User: What surface of the target does this nanobody cover? The target is a BolA-like protein from diatoms (Bacillariophyta).

Target sequence: MSEVADQVKQVCETNFAPVEFVECIDESDGCGAKLRLTIASDVFDKVPLIQRHRKVQKILNEAGLGMDQIHAITIKAWTIEQYRKKQAA

Starting nanobody: EVQLVESGGGLVQPGGSLRLSCTASGMGFIILEMGWYRQAPGNQRELAATINSGGILKYADSVKGRFTISRDKNTVYLQMNSLKPEDTAVYYCHLLALGAGDEIGQYWGQGTQVTVSS

This is the structural model for those sequences.
Amino acid sequence: MSEVADQVKQVCETNFAPVEFVECIDESDGCGAKLRLTIASDVFDKVPLIQRHRKVQKILNEAGLGMDQIHAITIKAWTIEQYRKKQAA
Amino acid sequence: EVQLVESGGGLVQPGGSLRLSCTASGMGFIILEMGWYRQAPGNQRELAATINSGGILKYADSVKGRFTISRDKNTVYLQMNSLKPEDTAVYYCHLLALGAGDEIGQYWGQGTQVTVSS
């Protein structure tokens, strides 16, 4: 897990609290250029998917973890209910 | 694998025009939004223009009336007219794509330089 991925995870744990799950995987050679992020939080309740994505990206930008470091990011922004259903499957 | 290929930048005099293009390739995704952001030296990357899957257009106030965004399938175009020195920036293609599992991916192109100077 890269330093950028660890920072993304920590920022998300803080800003989407309470979280049930946060995972950030660096899919690049440790440089943080390509990330896969999963967040399970009720902050996303009744929020459309694209707006969930925008919330996450805004928080990352404000934390200095923006597009000059992260060229590609995929985000699973789920409610806790959605996350639990995915885990049960 | 999602890939973005940009083209069309260059050097142009004030009042001139450029047309940028960007093609998204890959499998297993649905385009939610494509567009262009730009970043001048020392500044944050900012929206220039976007077009979503429903055909809704969005422009920065600074480019309204001069820039026109359009899309044909997986290719987005930015027609930039009446260019000003203030438009000098690296222009990045931007893609939001819906994948499996309600996953949203955000992807950037490598950037293309636009320079407006006498």

Model: It covers a target helix bearing Leu49, Ile50, His53, Arg54 and Gln57, a loop around Met67 and His71, and the strand from Ala72 to Trp78. The binder's CDR3 pairs with that strand, backbone to backbone. Numbering is sequential along each chain, with no antibody scheme. None of these nanobodies has been made or assayed, so every structure and outcome is a prediction.

User: Take the best binder so far as the template for each trial. What does the mutation Q106S, in CDR3, do?

Model: Predicted affinity rises. Gln106 hydrogen-bonds to target Gln57, and serine gives that up while keeping the backbone pairing with target Ile73. Binder Gly101 also loses its backbone bond to target Trp78. Lost bonds don't explain a gain, but a small side chain may fit more easily here. Ser106 enters the template.

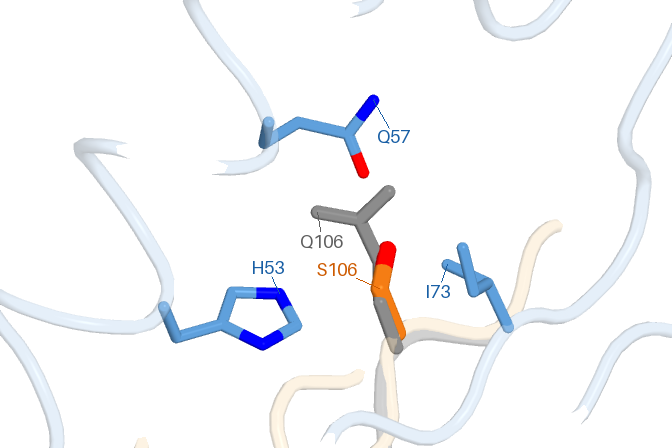
Q106S near target His53, Gln57 and Ile73, with the old side chain gray, the new one orange and target residues blue. Dashes in these pictures mark polar contacts in a single prediction; the text counts only contacts that most of the models share.

User: What about A100P, also in CDR3?

Model: The predicted effect is neutral. Neither alanine nor proline holds a steady contact with the target, and the loop seems to tolerate the stiffer residue. The template stays as it is.

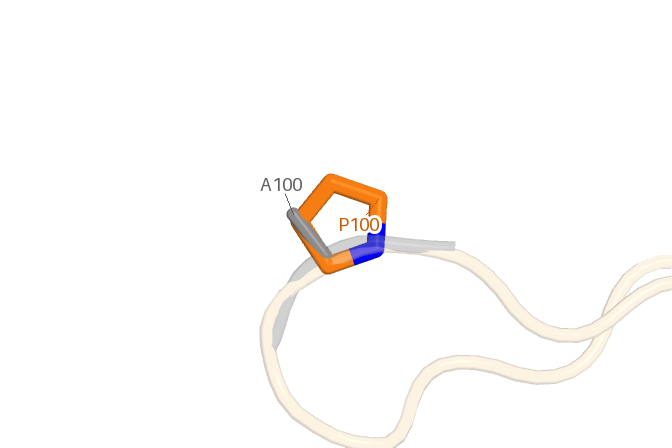
A100P, with no target residue close enough to draw.

User: And D102E with Y107H, both in CDR3?

Model: The pair ranks worse and is dropped. Glutamate lies against target Leu49 as aspartate does, but histidine only grazes target His71 and Ala72, whereas tyrosine packs against Ala72. Binder Glu103 also loses its hydrogen bond to target Thr74. Thinner packing at 107 may contribute.

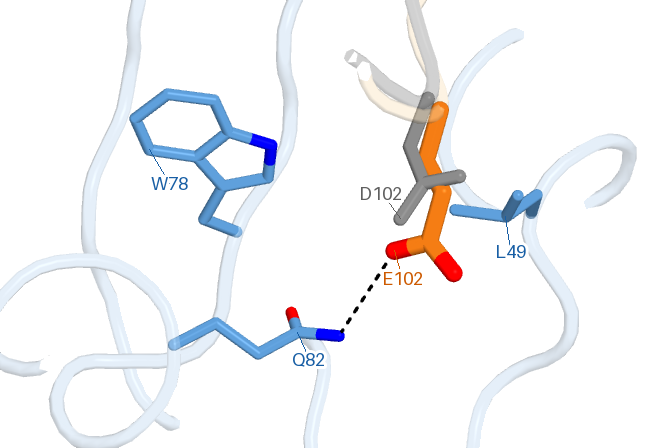
D102E beside target Leu49, Trp78 and Gln82.

User: How do E103T, G105S and Y107S fare along the strand pairing?

Model: Predicted affinity falls, so none is kept. Thr103 still rests on target Thr74 and Lys76 but lacks glutamate's hydrogen bond to Thr74. Ser105 adds packing on Thr74, while Ser107 largely gives up tyrosine's contact with target Ala72. Position 107 may need a larger, more hydrophobic side chain.

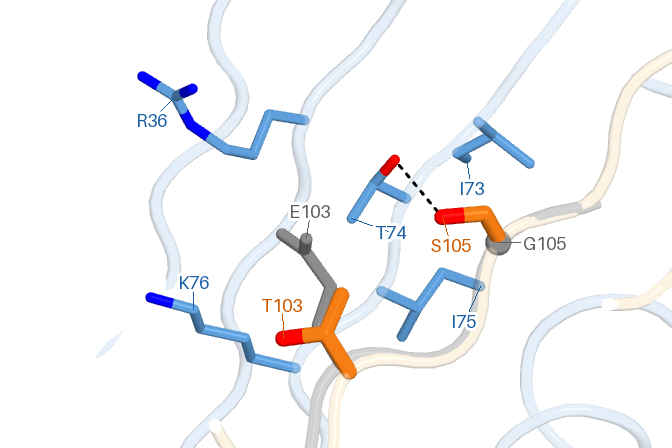
E103T and G105S near target Thr74, Ile75 and Lys76.

User: What happens with E33A in CDR1, plus I104H and S106K in CDR3?

Model: The predicted effect is strongly negative, and the nanobody docks differently. Ala33 cannot form glutamate's salt bridge with target Arg54. Ile104 nestles against target Leu49, Ile50 and His53 and pairs with the Ile75 backbone, whereas the more polar histidine ends up at target Lys58. Lys106 has no steady contact. All three are discarded.

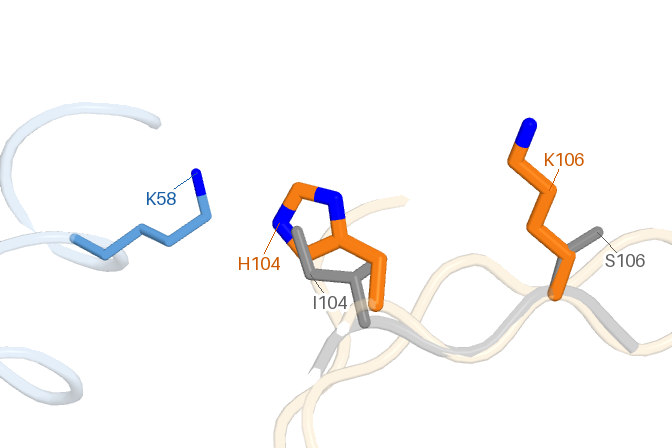
I104H and S106K with target Lys58, the old binder overlaid on the new pose.

User: Next, L96I, S106D and Y107F, all in CDR3?

Model: This design ranks worse than the template, which stands. Ile96 loosens leucine's packing on target Ile50 and His53. Asp106 adds hydrogen bonds to target His53 and Gln57, and Phe107 reaches target Thr74 as well as Ala72. Placing a charge at 106 might cost more than those bonds return, but no mutation is isolated.

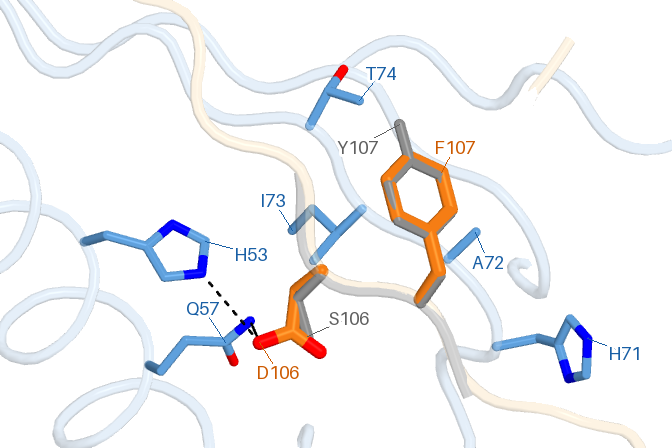
S106D and Y107F near target His53, Gln57, Ala72 and Thr74.

User: What about D102S and I104V?

Model: Predicted affinity falls, and both are set aside. Ser102 keeps the contact with target Leu49. Valine, a carbon shorter than isoleucine, still meets target Leu49 and His53 but misses Ile50, and binder Leu96 loses Ile50 too. That suggests an underfilled hydrophobic patch.

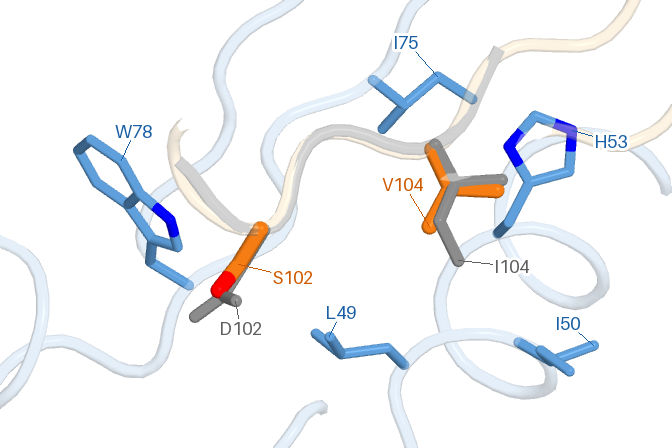
I104V and D102S near target Leu49, Ile50, His53 and Trp78.

User: And E33S with S106Y?

Model: They rank far worse, leaving the template unchanged. Ser33 forfeits the salt bridge to target Arg54. Tyr106 adds packing on target His53, Gln57, Ile73 and Ile75, and a hydrogen bond to the His53 backbone. But binder Leu96 comes off target Ile50 and His53, and Ile104 off Ile50, so the ring may be prying its neighbours away.

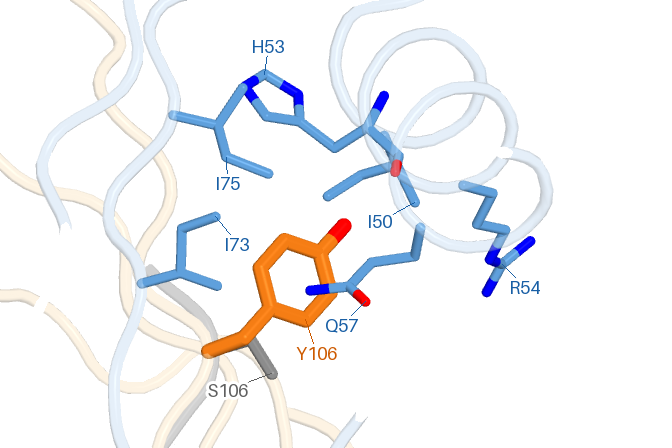
S106Y among target His53, Gln57, Ile73 and Ile75.

User: How does I104V do alongside S106N?

Model: Predicted affinity falls sharply, and neither is kept. Val104 loses target Leu49 and Ile50, packing only on His53. Asn106 hydrogen-bonds to target Gln57, as the original glutamine does, which apparently cannot offset the lost packing.

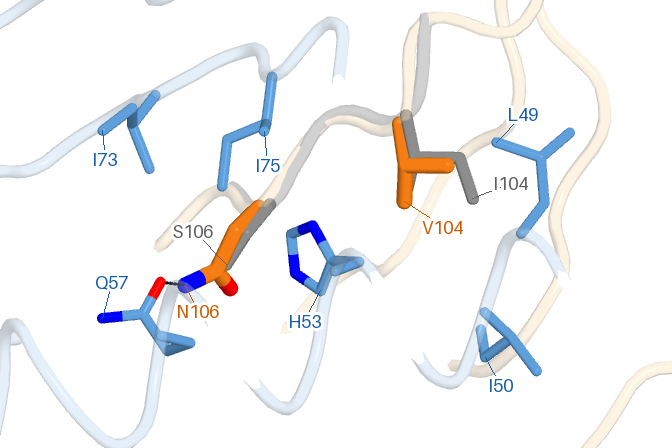
I104V and S106N near target Leu49, Ile50, His53 and Gln57.

User: And I104V with S106I?

Model: The predicted effect is negative, so the template holds. Ile106 adds packing on target Gln57 and Ile73, but Val104 and binder Leu96 both lose target Ile50. That contact is missing in every valine design so far, though each also carries another mutation.

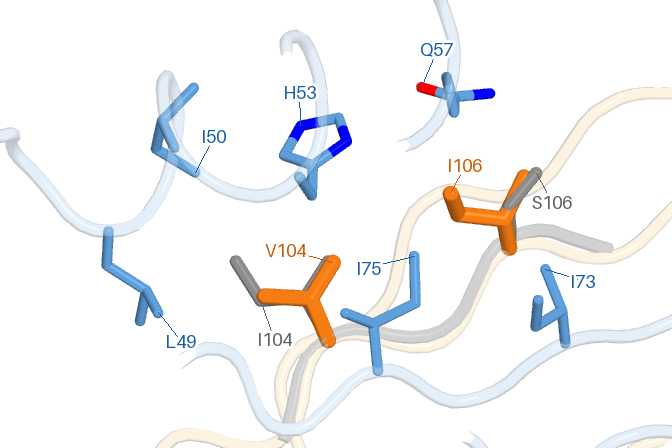
I104V and S106I near target Ile50, His53, Gln57 and Ile73.

User: What do G99L, E103A and G105V do in CDR3?

Model: Together they rank better and become the template. Val105 packs on target Thr74, which glycine only skims, and Leu99 now brushes it. Ala103 gives up glutamate's contacts with Thr74 but stays against target Lys76, and binder Gly101 regains its backbone bond to target Trp78. Valine favors strand geometry and may steady the pairing, though the credit belongs to the set.

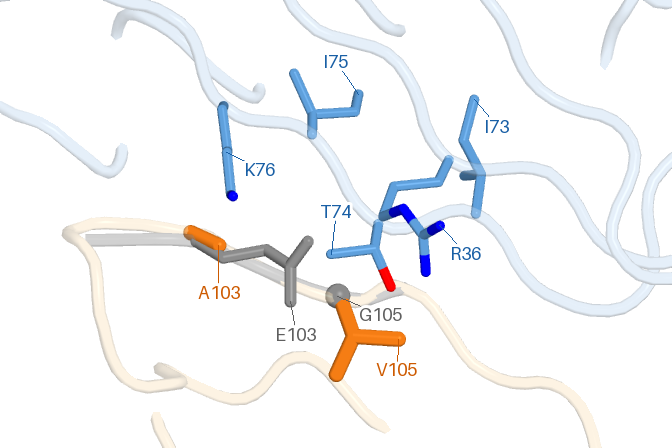
E103A and G105V along target Ile73, Thr74, Ile75 and Lys76.

User: What about L32I in CDR1?

Model: Predicted affinity is essentially unchanged. Isoleucine sits against target Ile50, which leucine only grazes, but the closer contact brings no clear benefit. Leu32 stays.

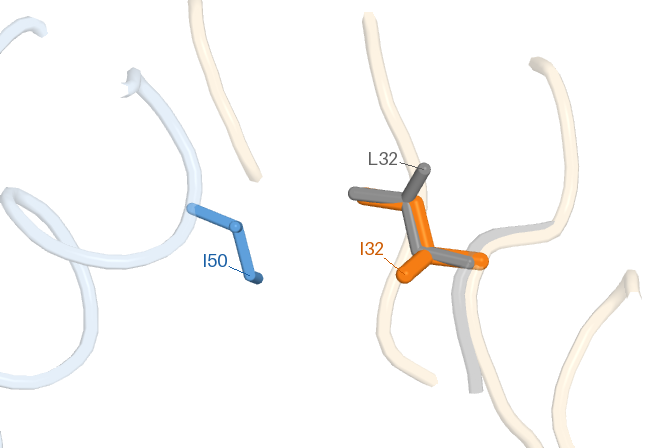
L32I beside target Ile50.

User: And A103E with S106M?

Model: The predicted effect is strongly negative, and both are dropped. Glu103 forms salt bridges with target Arg36 and Lys76, and Met106 adds packing on target Gln57 and Ile73, yet the bond from binder Gly101 to target Trp78 disappears. Exposed salt bridges often gain little over water, and methionine may be too bulky here.

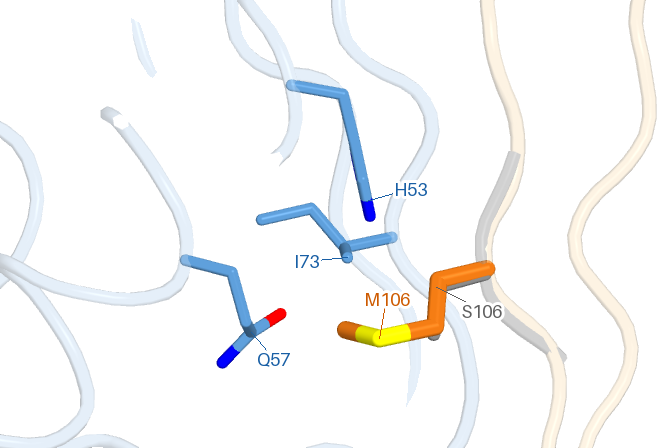
S106M near target His53, Gln57 and Ile73.

User: How about L98V, A103D and I104L in CDR3?

Model: This design ranks far worse and is discarded. Its position on the target is too uncertain for new contacts to be read. In the template, Leu98 brushes target Leu49, Ala103 rests on target Lys76, and Ile104 lies against the helix. Aspartate suits strands poorly and leucine branches differently from isoleucine, so either might disturb the pairing.

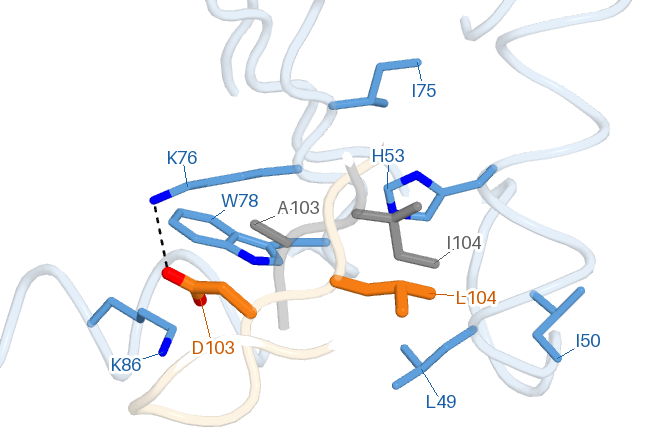
I104L and A103D near target Leu49, His53, Ile75 and Lys76.

User: What does L98V do alone?

Model: Predicted affinity falls, so Leu98 stays. Both side chains make only glancing contact with target Leu49, which doesn't explain the loss; leucine may help shape the loop. The drop is smaller than with all three mutations, suggesting that A103D, I104L or both add to it.

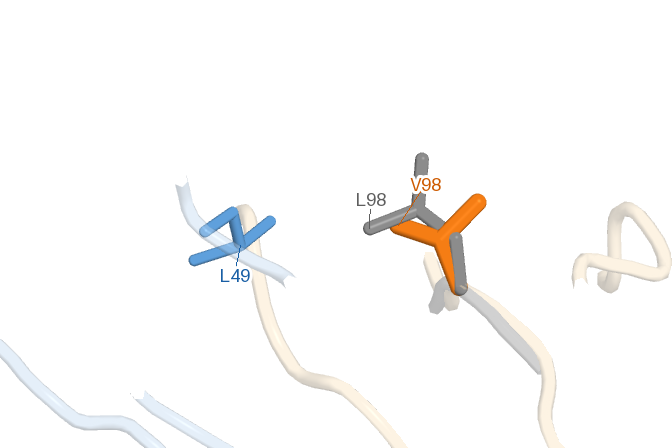
L98V beside target Leu49.

User: And A100P combined with Y107M?

Model: The predicted effect is positive, and both join the template. Pro100 still has no steady target contact. Met107 keeps tyrosine's packing on target Ala72 but not on His71. In the binder's framework, Trp108 gains a hydrogen bond to the backbone of target Met67, while Arg45 loses contact with that residue. Proline alone is neutral on an earlier template, which hints that flexible, hydrophobic methionine matters more.

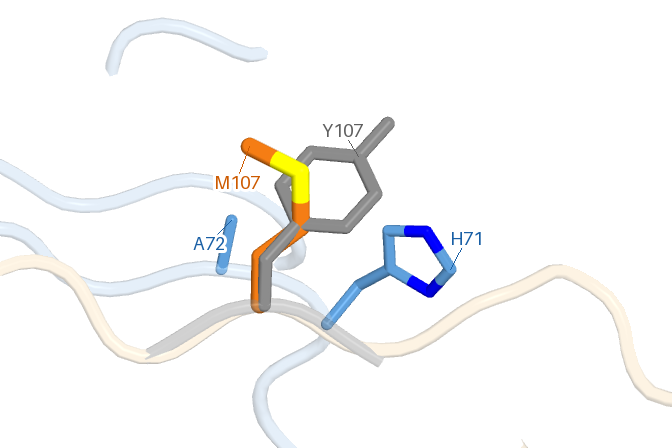
Y107M beside target His71 and Ala72.

User: What happens with L32Q, I104F and S106Y?

Model: Predicted affinity falls steeply, and none is retained. Polar Gln32 weakens the packing that Leu32 makes on target Ile50 in this template. Phe104 keeps isoleucine's partners and Tyr106 leans on target Gln57, but binder Gly101, Asp102 and Val105 lose their contacts with target Trp78, Gln82 and Thr74, respectively. The rings may push CDR3 out of place.

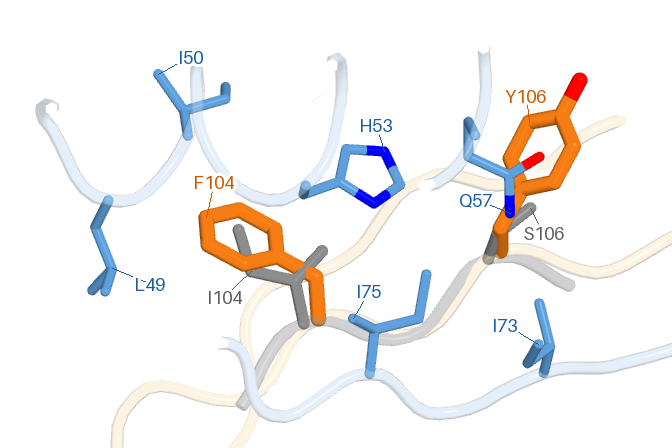
I104F and S106Y near target Leu49, Ile50, His53 and Gln57.

User: And E33D, L96I and S106A?

Model: They rank about level with the template, which is kept. The shorter Asp33 loses the salt bridge to target Arg54, and Ile96 loosens contact with target Ile50 and His53. Ala106 keeps the backbone pairing and touches target Met67, while binder Asp102 gains a backbone bond to target Trp78. Either gains and losses cancel, or those lost contacts matter little.

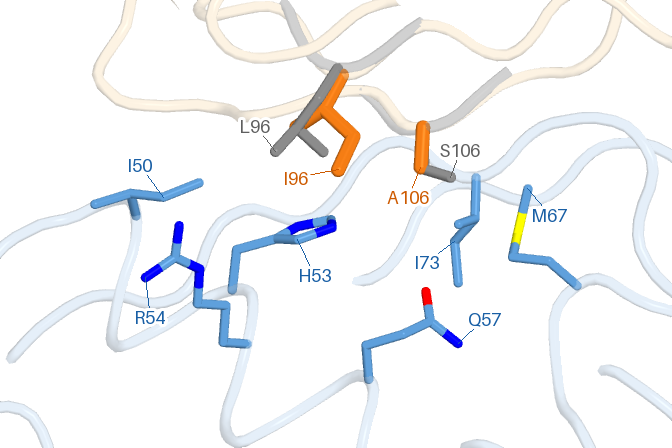
S106A and L96I near target Ile50, His53 and Met67.

User: What about L96W with V105I?

Model: The pair ranks far worse and is dropped. Trp96 touches target Arg54 in addition to Ile50 and His53, but Ile105 loses valine's snug contact with target Thr74, and binder Asp102 loses its hydrogen bond to target Gln82. The larger side chains may crowd the loop.

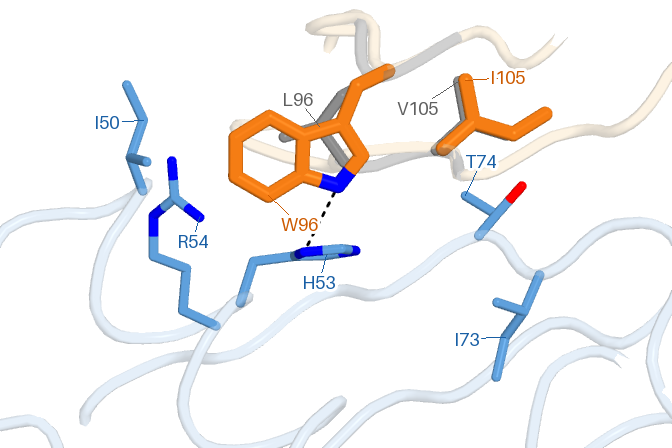
L96W and V105I near target Ile50, His53, Arg54 and Thr74.

User: Which design is best overall?

Model: The template carrying G99L, A100P, E103A, G105V, Q106S and Y107M. It ranks far better than the start, and its interface is predicted with confidence.

Final sequence: EVQLVESGGGLVQPGGSLRLSCTASGMGFIILEMGWYRQAPGNQRELAATINSGGILKYADSVKGRFTISRDKNTVYLQMNSLKPEDTAVYYCHLLALLPGDAIVSMWGQGTQVTVSS

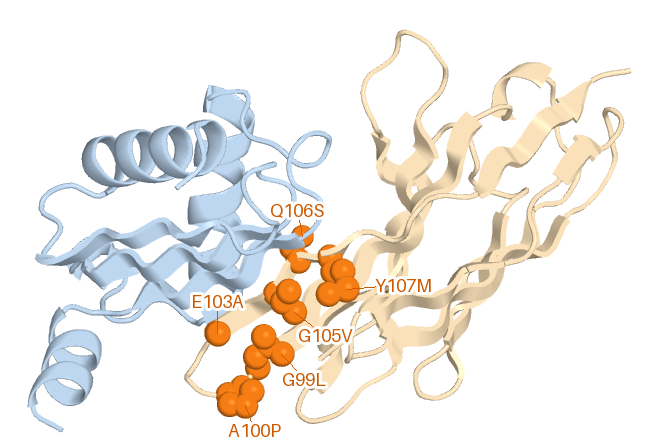
The final complex, with the target pale blue, the binder pale orange and side chains that differ from the start as orange spheres.

User: So what does this target want from a binder?

Model: The predictions favor a binder strand whose residues 104, 106 and 108 pair with the backbone of target Ile75, Ile73 and His71. Binder Ile104, supported by Leu96 and Leu32, covers the helix patch of target Leu49, Ile50 and His53. Position 106 does best small, as serine or perhaps alanine.

Along the target strand, the favored binder residues are Ala103 on Lys76, Val105 on Thr74 and a sizeable hydrophobic residue such as Met107 on Ala72. At the edges, binder Trp108 meets target Met67 and His71, and Gly101 and Asp102 bond to target Trp78 and Gln82. Binder Glu33 pairs with target Arg54, though that bridge may be dispensable.

The predictions disfavor replacing Ile104, shortening Leu98, putting tryptophan at 96, and bulky or charged residues at 106, although most of that evidence comes from combined mutations. Extra contacts seem to count for little when they unsettle the packing around them.